Side-chain changes in a nanobody against a mycobacterial glutaredoxin family protein

Target, a glutaredoxin family protein from Mycobacteriaceae: MSVTATVYSKPGCPGCKWTKDLLTAHDVPVTEYDVTADPAAYDRLGAIFHDLRRGAPMSAPVTVLMSEQGVETIFGPVTREHLGPHLRAALAANAA

Starting nanobody, numbered sequentially along the chain: QVQLVESGGGLVQAGGSLRLSCAASRRTSSTDAMAWFRQAPGKEREFVAKIEWGDGSTTYGDSVKGRFTISRDKGKNTVYLQMDSLKPEDTAVYYCAAEYFRMIGGSYSFIRYWGQGTQVTVSS

A model of the two together, with the target as the first chain:
Amino acid sequence: MSVTATVYSKPGCPGCKWTKDLLTAHDVPVTEYDVTADPAAYDRLGAIFHDLRRGAPMSAPVTVLMSEQGVETIFGPVTREHLGPHLRAALAANAA
Amino acid sequence: QVQLVESGGGLVQAGGSLRLSCAASRRTSSTDAMAWFRQAPGKEREFVAKIEWGDGSTTYGDSVKGRFTISRDKGKNTVYLQMDSLKPEDTAVYYCAAEYFRMIGGSYSFIRYWGQGTQVTVSS
Repeated sequence: MSVTATVYSKPGCPGCKWTKDLLTAHDVPVTEYDVTADPAAYDRLGAIFHDLRRGAPMSAPVTVLMSEQGVETIFGPVTREHLGPHLRAALAANAA
Repeated sequence: QVQLVESGGGLVQAGGSLRLSCAASRRTSSTDAMAWFRQAPGKEREFVAKIEWGDGSTTYGDSVKGRFTISRDKGKNTVYLQMDSLKPEDTAVYYCAAEYFRMIGGSYSFIRYWGQGTQVTVSS
């Protein structure tokens, strides 16, 4: 199995660029939503904040990583520490 | 606190034109944007158009591209939506939105303010 990512972003966001660049460097397919021009994506991001960061102002980037390890939602730029466990789980699954 | 004041809505026959205006009470900086959205009865809110305040770059929803034009007057802190070749399907409440951004630790925290909406009705 592979690692995939959904990124909620806005134009001109340095952390969003960092996140996409890191994911691309590790061959993680990215689905990106511009929350400033996509009302459904804006609403989905709002629901994420309501469920996981109640009371916090909305922000971008927010990344949903999916792999054999499961689903992880990351607030702020994605780091190698976030991504590593997912990549390792995908490698282990492929070797089985 | 930001107040957004829309004007220019009304009733128009198909093929006609309207121009909407929206003035923001707070100064809009080069990293901010203003936008128009619309919502018809029984439908989800739809993106119409956005203009980046600094460089003036524009984005349009597919259903209005070629017929609607968003523009801004920085001196008046006002965004406009010129709507040409109107169709009955354009009937909706049109909402102005202002998006203010603040960068914290590589992330953009943002606040979107909405106007009260202005009704546009296009008769056949």

All structures and binding outcomes here are predictions, with no experiment behind them.

1. The first variant changed tyrosine 108 to aspartate and serine 109 to phenylalanine in the nanobody's CDR3. Tyr108 lay against target Lys10, Cys13 and Pro14 and made a backbone hydrogen bond with Ala60, while Ser109 brushed target residues 57 to 59. Predicted binding was weaker, and the parent sequence was kept. No reliable complex emerged, so the contacts offered no explanation.

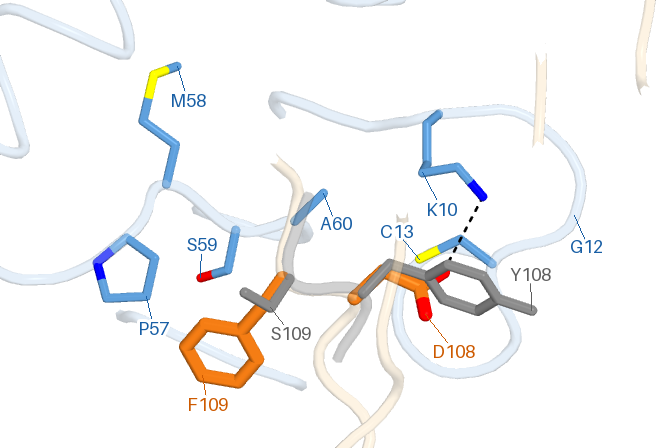
Tyrosine 108 to aspartate and serine 109 to phenylalanine near target Lys10, Cys13 and Ser59, with old side chains gray, new ones orange and target residues blue. Here and below, any dashes link polar atoms that lie close in one sampled model; some don't hold up in repeat predictions, and the text doesn't count them.

2. Tyrosine 108 to arginine was paired with phenylalanine 110 to glycine. Phe110, also in CDR3, rested on target Val35, Tyr42, Met58 and Ser59 and hydrogen-bonded to Met58 through its backbone. The modelled interaction got weaker, and the placement became uncertain. Losing two rings probably cost packing, and arginine may have repelled target Lys10.

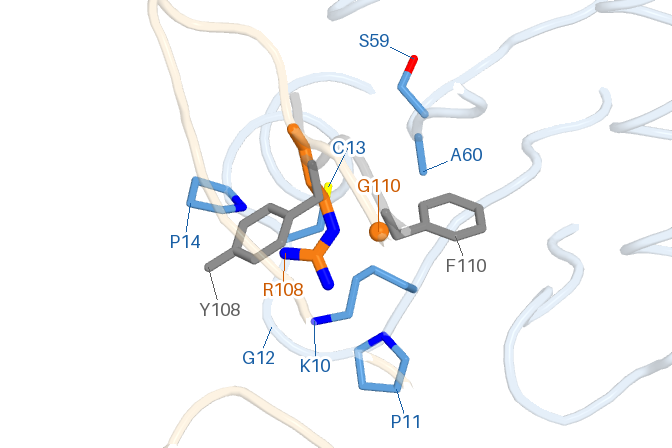
Tyrosine 108 to arginine and phenylalanine 110 to glycine, overlaid on the parent pose near target Lys10 and Ser59.

3. Two CDR3 changes followed, phenylalanine 101 to glutamine and glycine 106 to asparagine. Phe101 touched target Lys10 and Thr36, and Gly106 shared a backbone hydrogen bond with target Gly15. The variant was a poorer predicted binder. Without a dependable structure, neither change could be singled out.

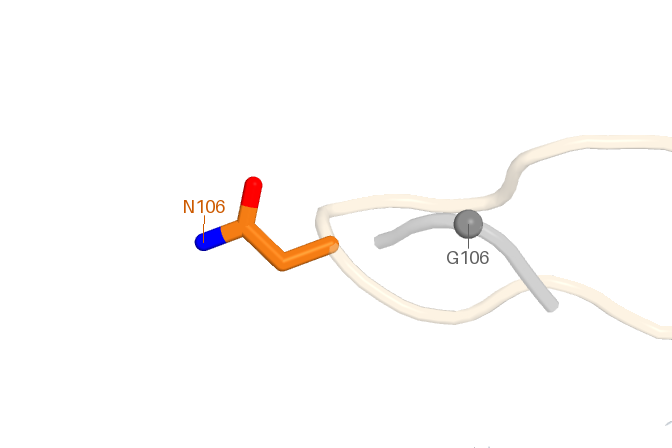
Glycine 106 to asparagine, overlaid on the parent pose with no target residue close enough to draw.

4. This variant combined glycine 106 to arginine, serine 107 to leucine, phenylalanine 110 to serine and arginine 112 to serine. Ser107 skimmed target Ala60, Pro61, Gly76 and Pro77. Arg112 hydrogen-bonded to the backbone of target Val35 and Thr36 and leaned on Tyr42. The set was computed to be unfavorable and gave no trustworthy pose. Two small serines may have left Tyr42 poorly covered.

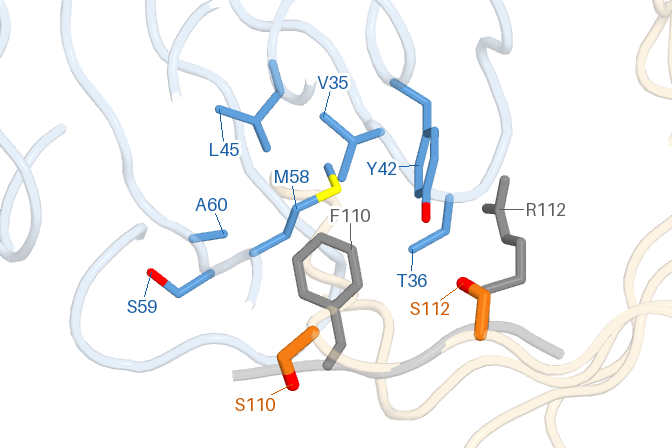
Phenylalanine 110 and arginine 112 to serine, overlaid on the parent pose near target Val35 and Tyr42.

5. Glycine 106 to tyrosine and arginine 112 to methionine altered the residues meeting target Gly15 and Tyr42, respectively. Predicted binding was about the same, and the parent sequence stayed. Tyr106 preserved the bond to Gly15, which needs only backbone atoms. Met112 gave up arginine's hydrogen bonds but still reached Tyr42, and framework Arg45 gained contact with target Pro39. Those hydrogen bonds therefore seemed dispensable in this combination.

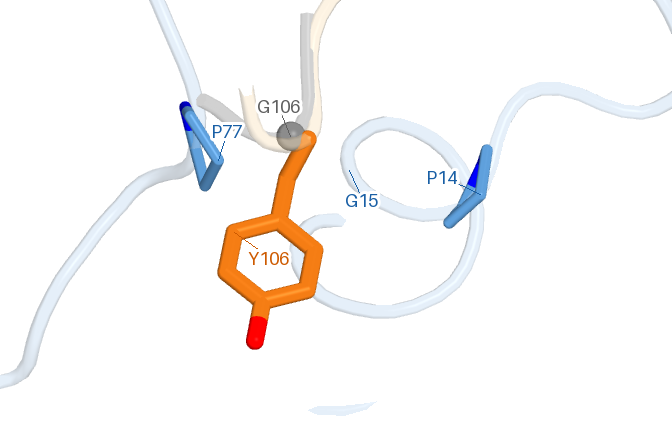
Glycine 106 to tyrosine beside target Pro14, Gly15 and Pro77.

6. Next came serine 107 to arginine, tyrosine 108 to lysine, serine 109 to aspartate and phenylalanine 110 to methionine. The original stretch ran along target residues 57 to 61, with its rings against Pro14 and Tyr42. Predicted binding weakened, with no well-defined complex. Removing both rings while introducing three charges may have spoiled the fit.

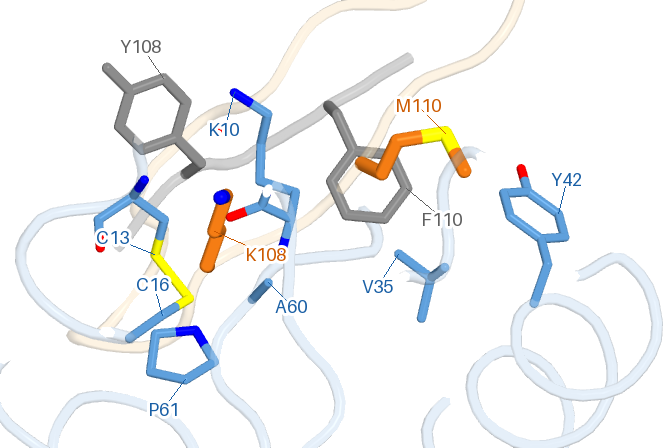
Tyrosine 108 to lysine and phenylalanine 110 to methionine, overlaid on the parent pose near target Lys10 and Tyr42.

7. Glutamate 52 to aspartate, in CDR2, accompanied phenylalanine 101 to tyrosine, serine 109 to asparagine and phenylalanine 110 to threonine. Glu52 only grazed target Pro11, whereas both phenylalanines were in firm contact with the target. The result was a poorer predicted binder of uncertain placement. Threonine was plausibly too short to replace Phe110, although the other changes could have contributed.

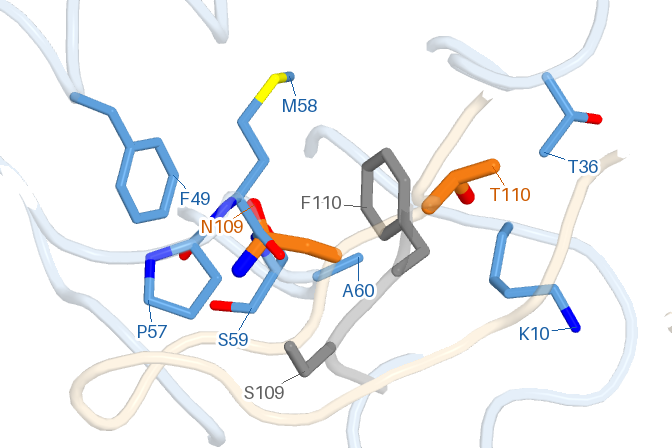
Phenylalanine 110 to threonine and serine 109 to asparagine, overlaid on the parent pose near target Met58 and Ser59.

8. Phenylalanine 101 to tyrosine, by target Lys10 and Thr36, was tried with serine 109 to arginine, by target Pro57 and Ser59. The pair was computed to be unfavorable. No dependable pose showed whether the added hydroxyl or the long, charged side chain was responsible.

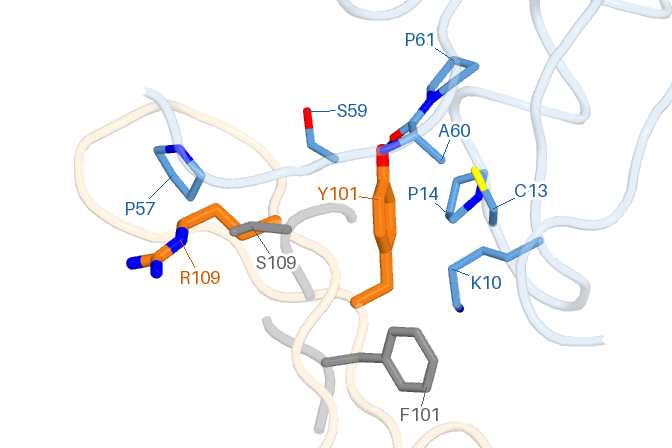
Phenylalanine 101 to tyrosine and serine 109 to arginine near target Lys10, Pro14 and Pro57.

9. Glutamate 52 to tyrosine and arginine 112 to leucine replaced a glancing contact with target Pro11 and the contacts with Val35, Thr36 and Tyr42. The modelled interaction got weaker, leaving the arrangement unresolved. Because methionine had been tolerated at 112, leucine's branched shape or the bulk of Tyr52 seemed likelier causes than the lost charge.

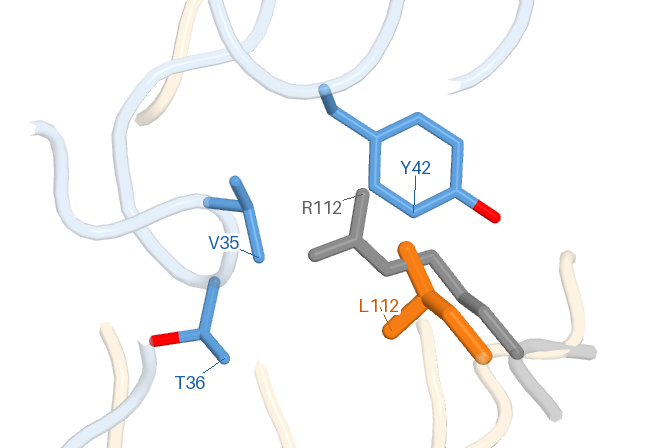
Arginine 112 to leucine, overlaid on the parent pose near target Val35, Thr36 and Tyr42.

10. Serine 107 to glycine was joined by isoleucine 111 to phenylalanine. Ser107 touched the target lightly around Pro61 and Pro77, and Ile111 made no lasting contact. Predicted binding was weaker, with no reliable pose. Such sparse original contacts did not explain this, though CDR3 may have changed shape.

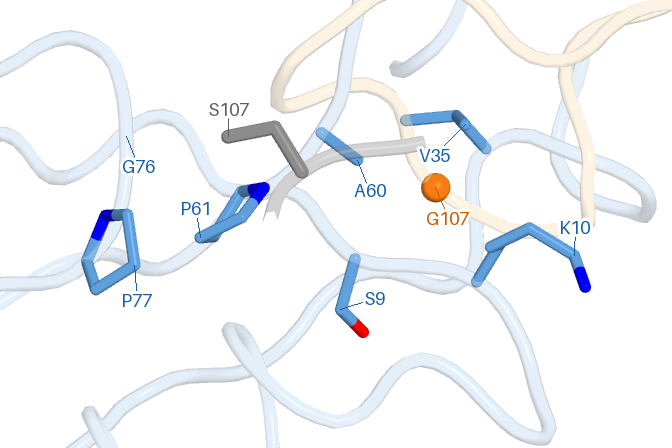
Serine 107 to glycine, overlaid on the parent pose near target Ala60, Pro61 and Pro77.

11. This variant carried phenylalanine 101 to serine, methionine 103 to glutamate, tyrosine 108 to aspartate and serine 109 to phenylalanine. Phe101 and Tyr108 had both touched target Lys10, Met103 had rested on Pro14, and Ser109 had brushed Pro57 and Ser59. The modelled interaction got much stronger, and this became the parent sequence.

Asp108 formed a salt bridge with target Lys10 while keeping the Cys13 contact and the Ala60 backbone bond. Phe109 lay against target Pro57 and Ser59, and Phe110 now also reached Lys10. Ser101 hardly met the target, and Glu103 had no stable contact. The changes at 108 and 109 had been unfavorable in variant 1, so one or both of those at 101 and 103 made the difference. Perhaps removing the ring at 101 made room around Lys10.

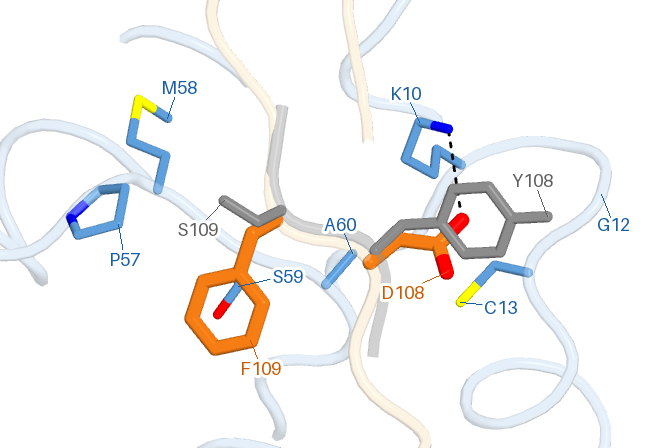
Tyrosine 108 to aspartate and serine 109 to phenylalanine near target Lys10, Pro57 and Ser59.

12. The new parent sequence received glutamate 99 to tyrosine, aspartate 108 to histidine, phenylalanine 110 to threonine and arginine 112 to valine. Glu99, in CDR3, grazed target Thr36, while the other three held Lys10 and Tyr42 between them. Predicted binding was much weaker, and no convincing complex formed. The likely cost was losing the salt bridge and much of the packing together.

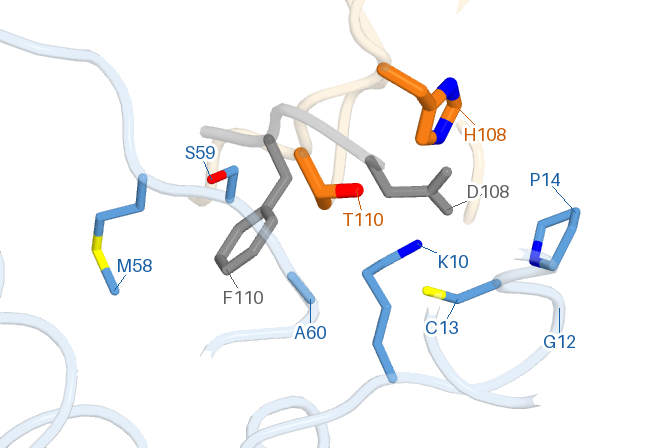
Phenylalanine 110 to threonine and aspartate 108 to histidine, overlaid on the parent pose near target Lys10 and Met58.

13. Glycine 105 to lysine came with phenylalanine 110 to leucine. Gly105 skimmed target Pro77, and Phe110 spanned Lys10, Val35, Tyr42, Met58 and Ser59. This was a far poorer predicted binder. Lys105 remained peripheral, and Leu110 kept the Met58 backbone bond but lost Val35 and Tyr42. Nanobody Arg112 also lost its bond to Val35. Leucine's shorter reach probably mattered, and new contacts from nanobody Phe47 to target Pro39 and Lys50 to target Asp34 did not compensate.

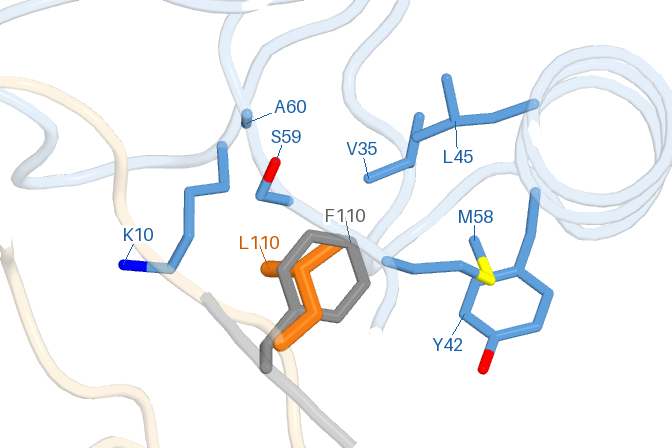
Phenylalanine 110 to leucine among target Val35, Tyr42 and Met58.

14. Serine 107 to glutamate, at a light contact near target Ser59 and Gly76, was combined with phenylalanine 110 to leucine, beside target Tyr42. Predicted binding was weaker. Glu107 gained a salt bridge with target Arg53, a hydrogen bond to Ser59 and contact with Phe75 and Gly76. Leu110, however, lost packing against Val35, Tyr42 and Met58, which apparently outweighed those gains.

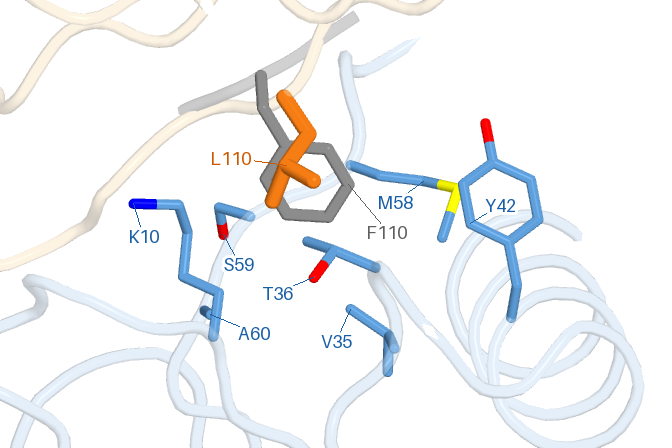
Phenylalanine 110 to leucine near target Lys10, Tyr42 and Ser59.

15. Serine 107 to phenylalanine and phenylalanine 110 to glycine put a ring at the light contact by target Pro61 and removed the one against Tyr42. The pair was computed to be strongly unfavorable, with no settled pose. A ring at 107 seemingly could not substitute for one at 110.

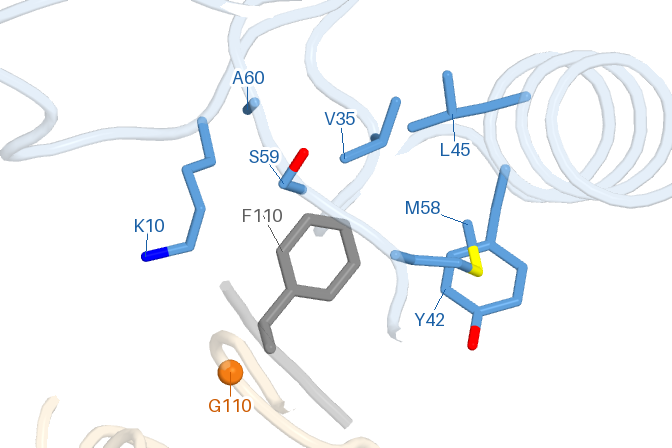
Phenylalanine 110 to glycine, overlaid on the parent pose near target Val35, Tyr42 and Met58.

16. Serine 30 to asparagine, in CDR1, was paired with tyrosine 100 to phenylalanine, in CDR3. Neither original residue contacted the target consistently. The modelled interaction was essentially unchanged, and the parent sequence was retained. The replacements made no lasting contact either, which probably explained the tolerance.

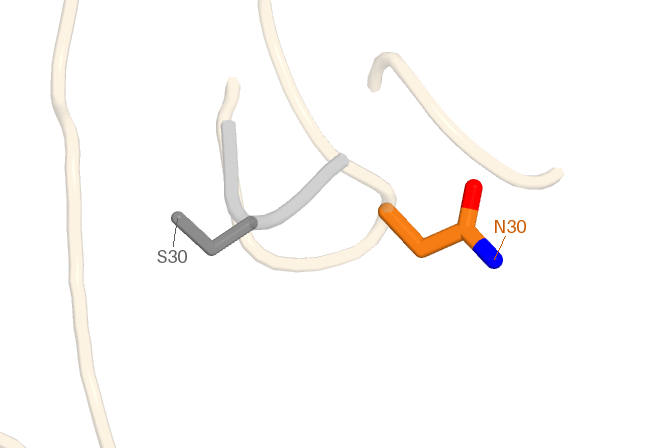
Serine 30 to asparagine, with the parent overlaid on the new pose and no target residue close enough to draw.

17. Glycine 106 to aspartate was tried with arginine 112 to glutamine. Gly106 now only brushed target Gly15, Ala60, Pro61 and Pro77, while Arg112 still held Val35, Thr36 and Tyr42. Predicted binding became much weaker, without a reliable structure. Aspartate may have suited those uncharged surroundings poorly, or glutamine may have covered Tyr42 less well than arginine or methionine.

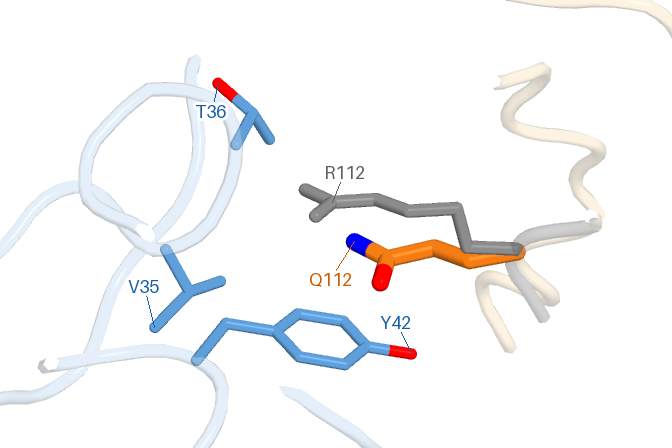
Arginine 112 to glutamine, overlaid on the parent pose near target Val35, Thr36 and Tyr42.

18. Lysine 50 to leucine, in CDR2, was combined with aspartate 108 to tyrosine. Lys50 hydrogen-bonded to target Thr36, and Asp108 formed the salt bridge with target Lys10. The variant was a better predicted binder and became the parent sequence. Leu50 only grazed Thr36. The restored Tyr108 lay on target Cys13 and Pro14, hydrogen-bonded to the Gly12 backbone and kept the Ala60 bond. Nanobody Glu99 took over the salt bridge, although Arg112 also came close to the like-charged Lys10. Removing neighboring Lys50 may have freed Glu99, allowing both charge pairing and aromatic packing, but the two changes were not separated.

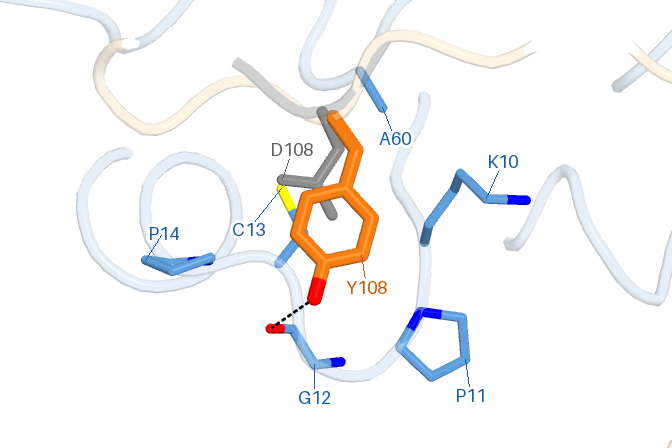
Aspartate 108 to tyrosine beside target Lys10, Gly12, Cys13 and Pro14.

Variant 18 was the best overall: QVQLVESGGGLVQAGGSLRLSCAASRRTSSTDAMAWFRQAPGKEREFVALIEWGDGSTTYGDSVKGRFTISRDKGKNTVYLQMDSLKPEDTAVYYCAAEYSREIGGSYFFIRYWGQGTQVTVSS

It differed from the start by Leu50, Ser101, Glu103 and Phe109. Its predicted binding was much stronger, and its interface was modelled with moderate confidence.

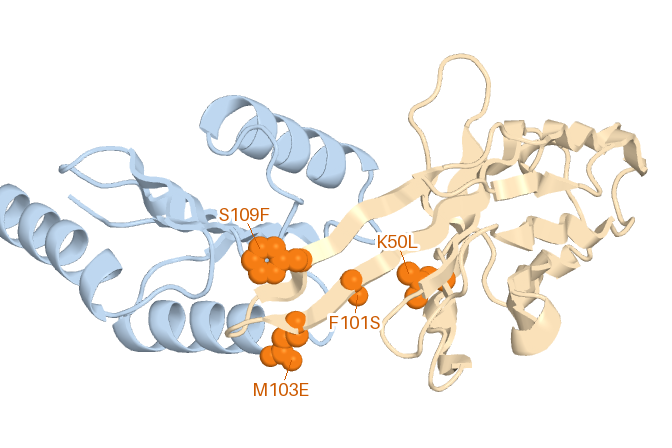
The final complex, with the target pale blue, the nanobody pale orange and side chains that differ from the start as orange spheres.

Against this target, the predictions favored a CDR3 that combined aromatic packing with backbone hydrogen bonds. Nanobody Phe110 covered target Lys10, Tyr42, Met58 and Ser59, and every variant replacing it scored as a poorer predicted binder, although it was never changed alone. Tyr108 suited target Cys13 and Pro14, and Phe109 added contact with Ser59. Backbone bonds joined nanobody positions 106, 108 and 110 to target Gly15, Ala60 and Met58, while framework Phe37, Arg45 and Phe47 met target Ala37 and Pro39.

Both improved designs gave target Lys10 an acidic partner, at 108 or 99, and shared Ser101 and Glu103. Position 112 appeared to need a long side chain against target Tyr42, such as arginine or methionine. The predictions argued against shrinking position 110, shortening 112 or placing a positive charge at 108, and showed that changes unfavorable in one background could be part of a better predicted binder in another.